# Lecture Notes: Stepwise Mutation of a Two-Helix Minibinder

The target is a putative pre-16S rRNA nuclease from Gemmataceae; the sequence shown may be one domain of it.

Target sequence: MTLPARGRLLGIDPGTVRIGLAVCDPDRIIASPHGTYERRSPDADAAFFRQLMKAEQIVGFVVGLPISLNDTEGPKAKESREFAMWLTAETGLPVAFSDERFTSSYAEDSLIAAGVRRDKRKGKRDRIAAQFILQAFLDVK

Starting binder sequence: GEEDIEELIRRFRRAIRYMRESFRRFLRDERDDDDDDDDDFELIIAVFANLYERLMRRFRELFREIRER

This is the structural model for those sequences.
């Protein structure tokens, strides 16, 4: 399935414990952080995404795909692809991938530039990584 | 043409409004995480600065494409 030409997208950083979430404007210009979701059972997670997609009028998802700097895919990329297949099966919506190679670095650099202390950057970096994932996808288009 | 530029401006005004409203939501959600306001403010600055730079870069790029037609 391919993403619809118009409509809001949900960006997803599929962490093992917490899932980072971002949404974009209807014109797909700006991604903004939406929140985090602590994973539970597969059924509870599916219900969460079905409710979220309706509440935010989402027409498709963008999932981060962690590719190494030498363009190889490891176990984390396989997990992201499996998450995407599950998400499509449970929601009926298409999923596209966004290259994650530099999103954590950009998030960390932004926090340093804003003066966020080192002991707090790890948690805040996780919260904005989904925003960078979605924004990177939007910027390529 | 002039109408293409006006439409670009309208789209970017909507995006800026969306960004502002999203920051308000983000601020509300951070207070629920029991963090102090200084940490939330610093995170908002980092996200806003990145979004503003990307927005301005994209605006210039699209504007140039219209002018080159």
């Amino acid at each position: 399935m391919t993403l619809p030409a118009r409509g809001r997208l949900l960006g997803i950083d599929p962490g093992t414990v917490r899932i980072g979430l971002a949404v974009c404007d209807p014109d797909r210009i700006i991604a903004s952080p939406h929140g985090t979701y602590e994973r539970r059972s597969p059924d509870a997670d599916a219900a969460f995404f079905r409710q979220l997609m309706k509440a935010e009028q989402i027409v498709g998802f963008v999932v981060g795909l962690p590719i190494s700097l030498n363009d190889t895919e490891g176990p984390k990329a396989k997990e992201s692809r499996e998450f995407a297949m599950w998400l499509t099966a449970e929601t009926g919506l298409p999923v596209a991938f966004s290259d994650e190679r530099f999103t954590s670095s950009y998030a960390e650099d932004s926090l340093i530039a804003a003066g966020v202390r080192r002991d707090k950057r790890k948690g805040k970096r996780d919260r904005i990584a989904a925003q960078f994932i979605l924004q990177a996808f939007l910027d390529v288009k | 043409g002039e109408e293409d530029i006006e439409e670009l401006i309208r789209r970017f005004r909507r995006a800026i409004r969306y960004m502002r409203e999203s920051f308000r939501r983000f601020l509300r959600d951070e207070r629920d995480d029991d963090d102090d306001d200084d940490d939330d403010f610093e995170l908002i600055i980092a996200v806003f600065a990145n979004l503003y730079e990307r927005l301005m870069r994209r605006f210039r790029e699209l504007f140039r494409e219209i002018r080159e037609r």

Structures and outcomes alike in these notes were computed, not measured in a laboratory.

## Step 1: Arginine 58 to glutamate

The first baseline was the starting design. Its Arg58, on helix 2, made only slight contact with the target's Lys141. The mutation reversed the charge. Arginine 58 to glutamate left the binder a stronger one, by prediction, and it became the new baseline. Glu58 came near the target's Asp139, a like charge that does not explain the gain. The whole pose shifted, however, and Tyr18 now packed against the target's Arg8 and Pro26, so the benefit may have come from the new placement.

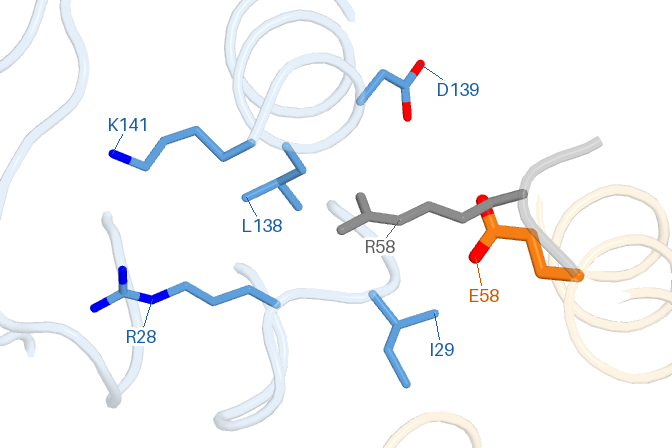
Close-up of arginine 58 to glutamate, old side chain gray, new one orange, and target residues Arg28, Ile29, Leu138, Asp139 and Lys141 blue. The close-ups each come from a single predicted structure, whose polar contacts are dashed; the text follows the consensus of the predictions, so the two can differ.

## Step 2: Leucine 51 to tryptophan

Leu51, on helix 2, packed against the target's Ile30 and Ser32. The mutation kept a hydrophobic side chain but made it much larger. In silico, the tryptophan variant's affinity declined sharply relative to the baseline, which was kept. The model could not place the variant with confidence, so no new contacts can be read. Tryptophan was probably too bulky for the space leucine had filled.

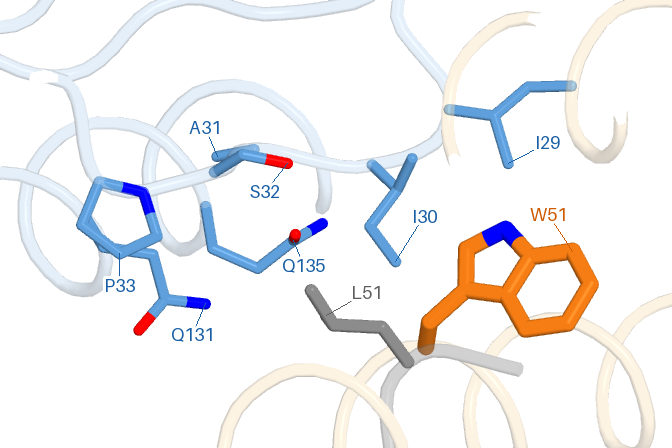
Close-up of leucine 51 to tryptophan, with target residues Ile29, Ile30, Ala31, Ser32, Pro33, Gln131 and Gln135.

## Step 3: Methionine 19 to leucine and alanine 46 to valine

Met19, on helix 1, packed against the target's Ile30, and Ala46, on helix 2, against its Ala114. Both mutations exchanged one hydrophobic residue for another. It would seem that the pair left predicted affinity for the target lower, and the baseline stood. Leu19 only grazed Ile30 and Ser32, while Val46 still packed on Ala114. The binder's Arg25 also lost a salt bridge with the target's Glu56. That lost charge pairing may have contributed, but the two mutations were not separated.

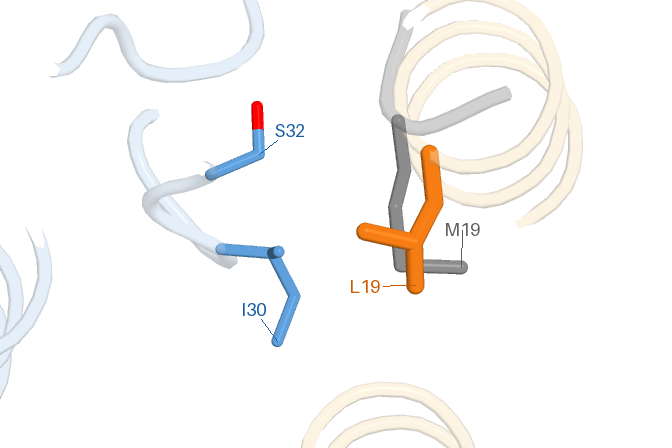
Close-up of methionine 19 to leucine, with target residues Ile30 and Ser32.

## Step 4: Methionine 19 to valine and valine 47 to lysine

Met19 again started out packed on Ile30. Val47, on helix 2, packed against the target's Pro33 and Ile128. One mutation shortened a hydrophobic side chain; the other put a charge where a hydrophobic one had been. With both introduced, the modeled complex with the target was far weaker, and the baseline was retained. No reliable placement emerged. A likely reason is that lysine's charge suited the surroundings of Pro33 and Ile128 poorly, though valine 19 may share the blame.

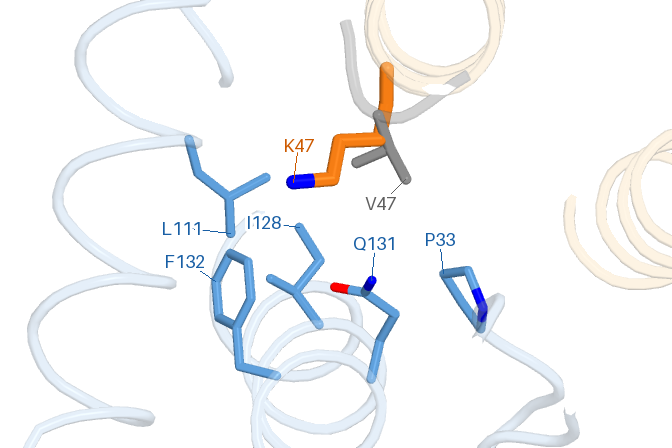
Close-up of valine 47 to lysine, with target residues Pro33, Leu111, Ile128, Gln131 and Phe132.

## Step 5: Arginine 11 to leucine and leucine 43 to tyrosine

Arg11, on helix 1, lay against the target's Asp27, and Leu43, on helix 2, packed on its Ile128. The mutations removed a positive charge at the first position and added an aromatic ring with a hydroxyl at the second. In the model, this pair rendered the binder much less sticky toward the target, and the baseline did not change. The variant's pose was too uncertain to interpret. Losing a positive charge beside an aspartate may have hurt, but the pair cannot be untangled.

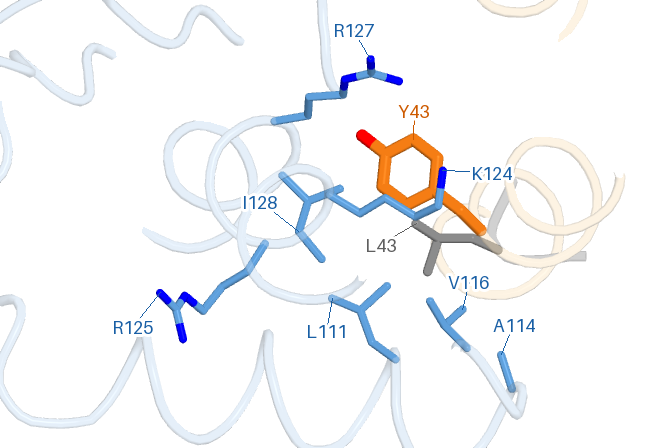
Close-up of leucine 43 to tyrosine, with target residues Leu111, Ala114, Val116, Lys124, Arg125, Arg127 and Ile128.

## Step 6: Phenylalanine 23 to leucine and aspartate 39 to glutamate

Phe23, on helix 1, had no steady contact with the target. Asp39, on helix 2, lightly touched the target's Arg117. The first mutation replaced an aromatic side chain with a smaller one; the second kept the charge but lengthened its side chain. The two together left the binder a weaker one, by prediction, so the baseline carried on. The variant was not placed confidently, and the earlier contacts, slight as they were, do not explain the decline.

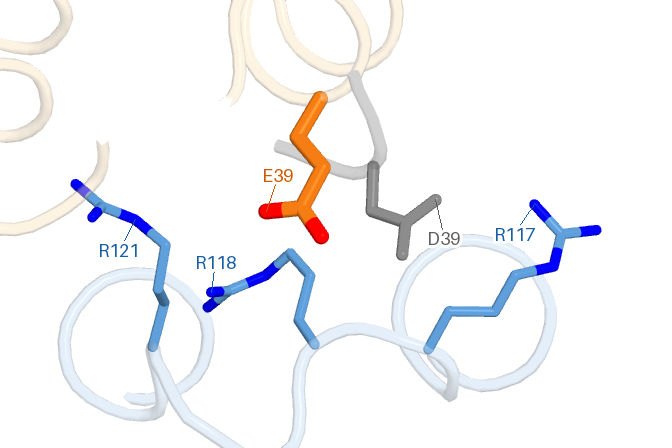
Close-up of aspartate 39 to glutamate, the variant laid onto the earlier design's pose, with target residues Arg117, Arg118 and Arg121.

## Step 7: Aspartate 34 to asparagine and aspartate 40 to asparagine

Asp34, in the loop between the helices, touched nothing steadily. Asp40, on helix 2, formed a salt bridge with the target's Lys124. Both mutations removed a negative charge while keeping a similar size. In silico, the double variant's affinity was about on par with the baseline, which was kept. Asn34 still had no steady contact, and Asn40 only brushed Lys124 and Arg127. The neutral side chain could not keep the salt bridge, a loss that seems to have cost little in this pairing.

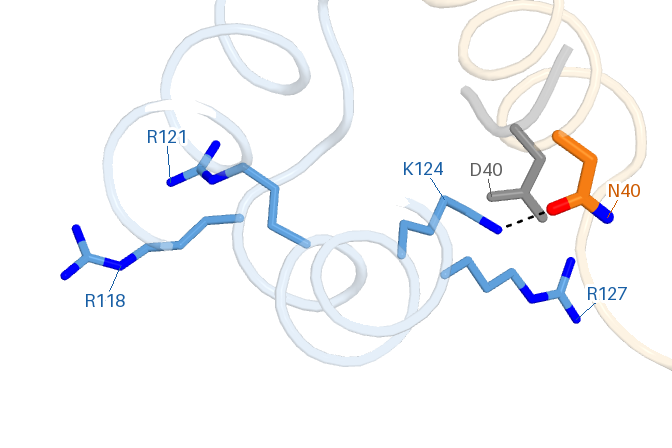
Close-up of aspartate 40 to asparagine, with target residues Arg118, Arg121, Lys124 and Arg127.

## Step 8: Aspartate 39 to asparagine and arginine 54 to serine

Asp39 made its light contact with Arg117. Arg54, on helix 2, packed on the target's Gln135 and formed a salt bridge with Asp139. One mutation neutralized a charge; the other replaced a long charged side chain with a short polar one. It would seem that the pair left predicted affinity far lower, and the baseline remained. No dependable pose was found. Serine is too short and uncharged to replace arginine's salt bridge, which may be part of the reason.

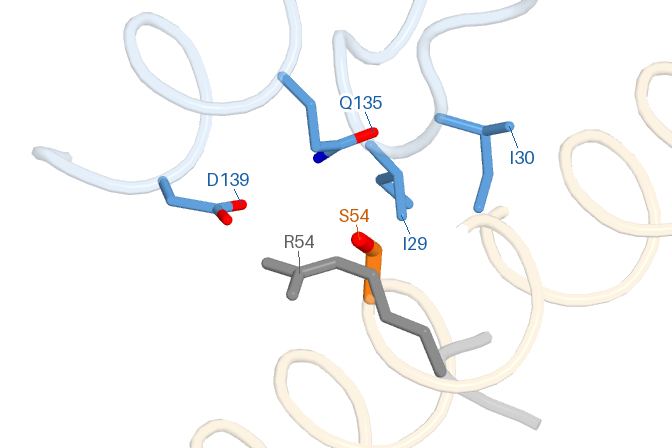
Close-up of arginine 54 to serine, with target residues Ile29, Ile30, Gln135 and Asp139.

## Step 9: Glutamate 21 to arginine and asparagine 50 to arginine

Neither Glu21, on helix 1, nor Asn50, on helix 2, had a steady contact with the target. Each mutation installed a long, positively charged side chain. With both introduced, the complex was predicted to be tighter, and this double variant became the new baseline. Arg21 formed a salt bridge with the target's Glu56, despite lying near the like-charged Arg8, and Arg50 hydrogen-bonded to Ser110. These new polar contacts plausibly helped, though neither mutation was tested alone.

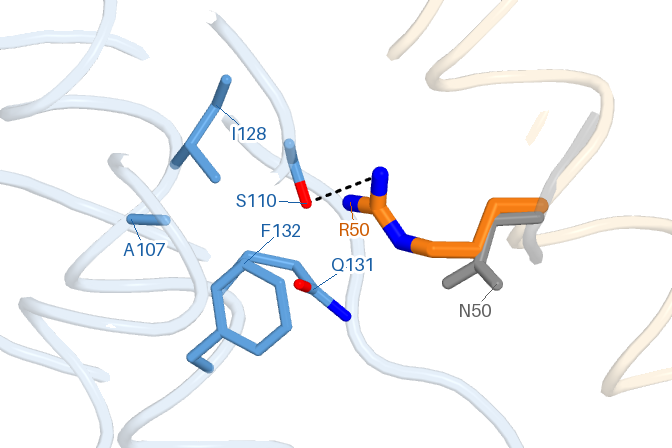
Close-up of asparagine 50 to arginine, with target residues Ala107, Ser110, Ile128, Gln131 and Phe132.

## Step 10: Phenylalanine 12 to leucine and phenylalanine 26 to tyrosine

Both residues lie on helix 1. Phe12 packed on the target's Ile29, and Phe26 on its Pro33 and Arg127. The mutations removed one aromatic ring and added a hydroxyl to the other. In the model, the pair rendered the binder less sticky toward the target, and the baseline stayed. Leu12 still packed on Ile29, while Tyr26 packed on Pro33, His34 and Gly35. The pose shifted, and Arg54 lost its packing on Ile30 and Gln135, which may account for some of the decline.

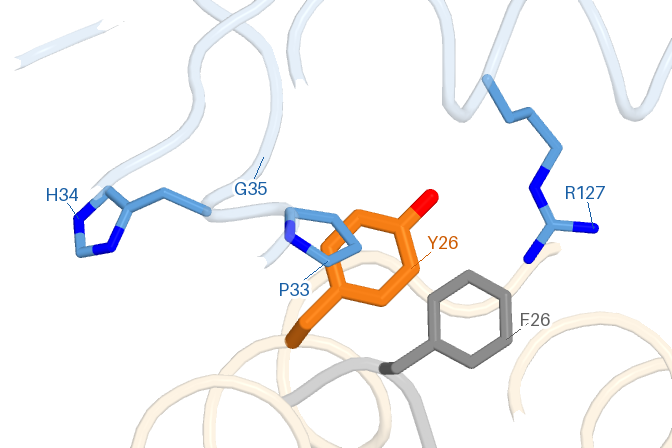
Close-up of phenylalanine 26 to tyrosine, with target residues Pro33, His34, Gly35 and Arg127.

## Step 11: Arginine 11 to leucine and leucine 51 to glutamate

Arg11 now formed a salt bridge with Asp27 as well as packing on it, and Leu51 packed on Ile30 and Ser32. The mutations removed a charge at one position and introduced one at the other. Together they left the binder a much weaker one, by prediction, and the baseline was unchanged. The new contacts could not be resolved. Glutamate's charge probably sat badly beside Ile30, but the loss of Arg11 could also have mattered.

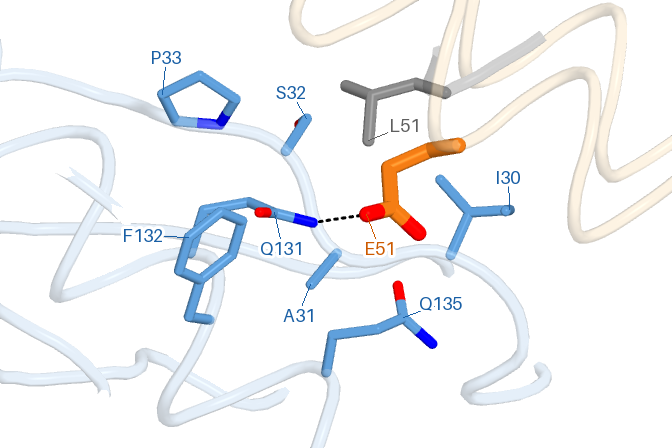
Close-up of leucine 51 to glutamate, with target residues Ile30, Ala31, Ser32, Pro33, Gln131, Phe132 and Gln135.

## Step 12: Arginine 14 to proline and phenylalanine 26 to leucine

Arg14, on helix 1, packed on the target's Pro26 and formed a salt bridge with Asp27. Phe26 packed on Pro33 and Arg127. The mutations put a proline within the helix and replaced an aromatic ring with a smaller side chain. In silico, the double variant's affinity declined severely relative to the baseline, which was kept. Its pose was not trustworthy. Proline tends to disrupt helices, a probable factor here, although the phenylalanine was lost at the same time.

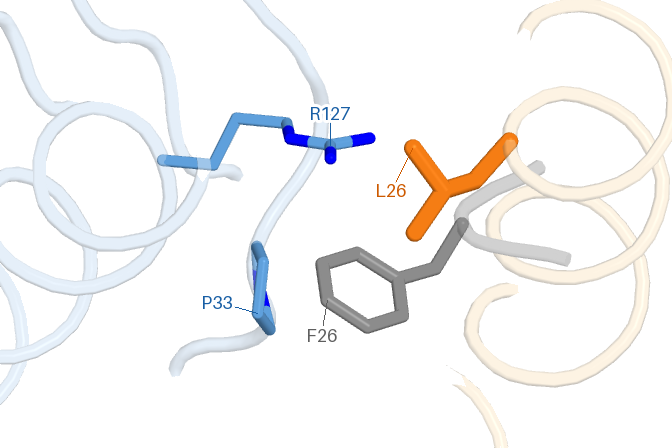
Close-up of phenylalanine 26 to leucine, the variant laid onto the earlier design's pose, with target residues Pro33 and Arg127.

## Step 13: Arginine 14 to aspartate and aspartate 35 to tyrosine

Arg14 started with the same contacts to Pro26 and Asp27, while Asp35, in the loop, had none that were steady. The first mutation reversed a charge; the second replaced a charge with an aromatic ring. It would seem that the pair left predicted affinity about where it was, and the baseline was kept. Asp14 lay near the like-charged Asp27, and Tyr35 gained no steady contact. The binder's Arg10 formed a new salt bridge with Asp27, which may have offset the loss.

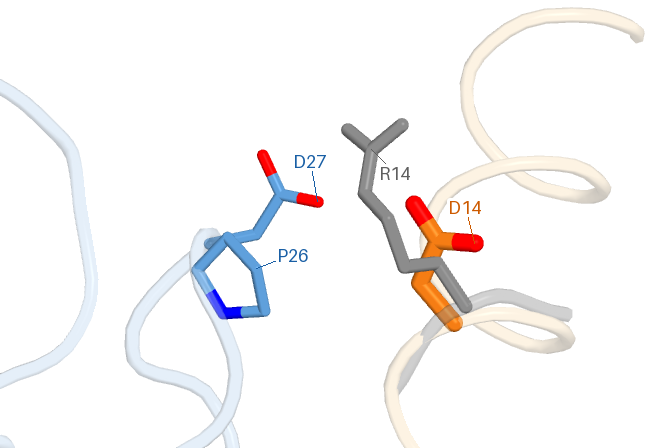
Close-up of arginine 14 to aspartate, with target residues Pro26 and Asp27.

## Step 14: Tyrosine 18 to aspartate and arginine 54 to leucine

Tyr18, on helix 1, packed on the target's Arg8, Asp25 and Pro26. Arg54 packed on Ile30 and Gln135 and kept its salt bridge with Asp139. The mutations replaced an aromatic side chain with a small acidic one, and a charged side chain with a hydrophobic one. With both introduced, the modeled complex was far weaker, and the baseline held. No firm pose resulted. An acid near Asp25 and the loss of the partner to Asp139 are both plausible causes.

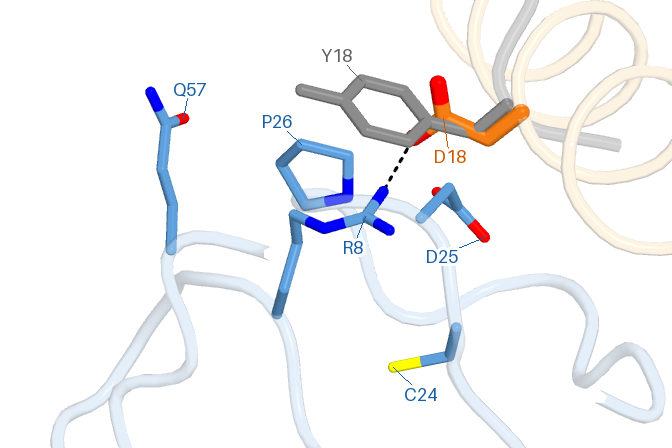
Close-up of tyrosine 18 to aspartate, with target residues Arg8, Cys24, Asp25, Pro26 and Gln57.

## Step 15: Tyrosine 18 to lysine and arginine 50 to tyrosine

Tyr18 had the same three neighbors, and Arg50 hydrogen-bonded to Ser110. The mutations exchanged an aromatic side chain for a positive one at position 18, and the reverse at position 50. In the model, the pair rendered the binder much less sticky toward the target, so the baseline was retained. The variant's contacts remained unclear. Losing the aromatic ring that packed on Pro26 may have hurt, as may losing Arg50.

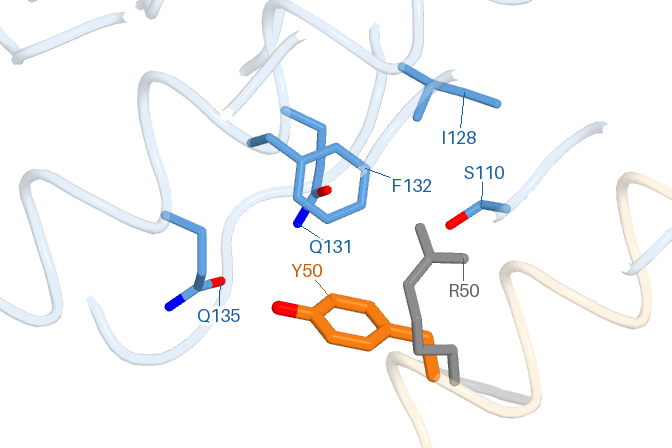
Close-up of arginine 50 to tyrosine, the variant laid onto the earlier design's pose, with target residues Ser110, Ile128, Gln131, Phe132 and Gln135.

## Step 16: Methionine 19 to leucine and arginine 25 to lysine

Met19 packed on Ile30, and Arg25, on helix 1, packed on the target's His34. One mutation exchanged hydrophobic residues; the other kept the positive charge on a different side chain. The pair left the binder a much stronger one, by prediction, and became the new baseline. Leu19 barely met Ser32, but Lys25 still packed on His34 and hydrogen-bonded to its backbone. Elsewhere, Ser22 hydrogen-bonded to Ser32 and Asp33 formed a salt bridge with Lys124. These added polar contacts may explain the gain, which cannot be assigned to either mutation alone.

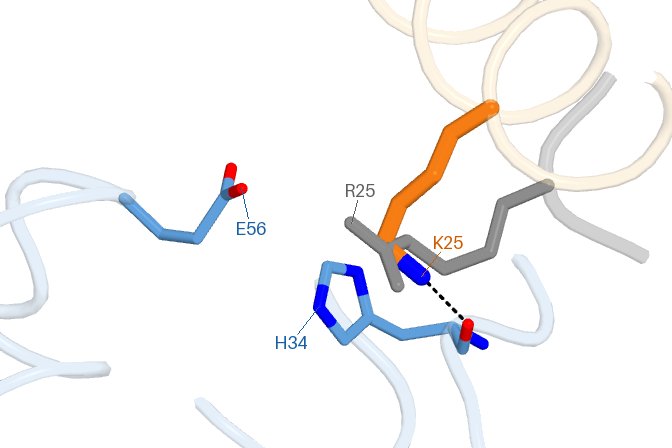
Close-up of arginine 25 to lysine, with target residues His34 and Glu56.

## The best design

The step 16 design was the best overall, and its predicted affinity was far higher than that of the starting design. It carries glutamate 58, arginines 21 and 50, leucine 19 and lysine 25.

Best binder sequence: GEEDIEELIRRFRRAIRYLRRSFRKFLRDERDDDDDDDDDFELIIAVFARLYERLMREFRELFREIRER

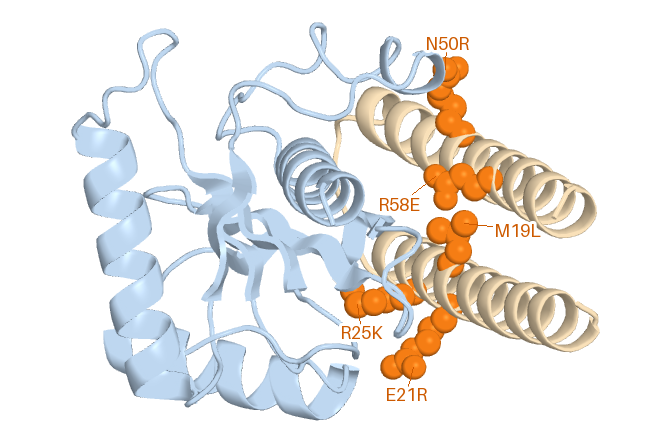
The whole complex, target pale blue and binder pale orange, with side chains that differ from the starting design shown as orange spheres.

## What this target wants from a binder

The predictions favor a hydrophobic core on helix 2, where Leu43, Val47, Phe48 and Leu51 meet target residues including Ile30, Pro33 and Ile128. Position 51 has the clearest evidence: tryptophan alone was strongly unfavorable, and glutamate also failed, though alongside another mutation. On helix 1, Phe12 and Tyr18 add packing against Ile29 and Pro26. Both replacements of Tyr18 came with large predicted losses, but always in pairs.

Around this core, the predictions favor charges that complement the target: positive at binder positions 11, 14, 21 and 54, near Asp27, Glu56 and Asp139, and negative at 30, 33 and 40, near Lys124 and Arg125. Not every salt bridge seems essential, since paired changes at positions 14 and 40 were nearly neutral. Lysine at 25 suits His34 in the best model.

The predictions advise against oversized or charged side chains in the core, proline within helix 1, and shortening or neutralizing Arg54. Except for tryptophan 51, these cautions rest on paired mutations and remain tentative.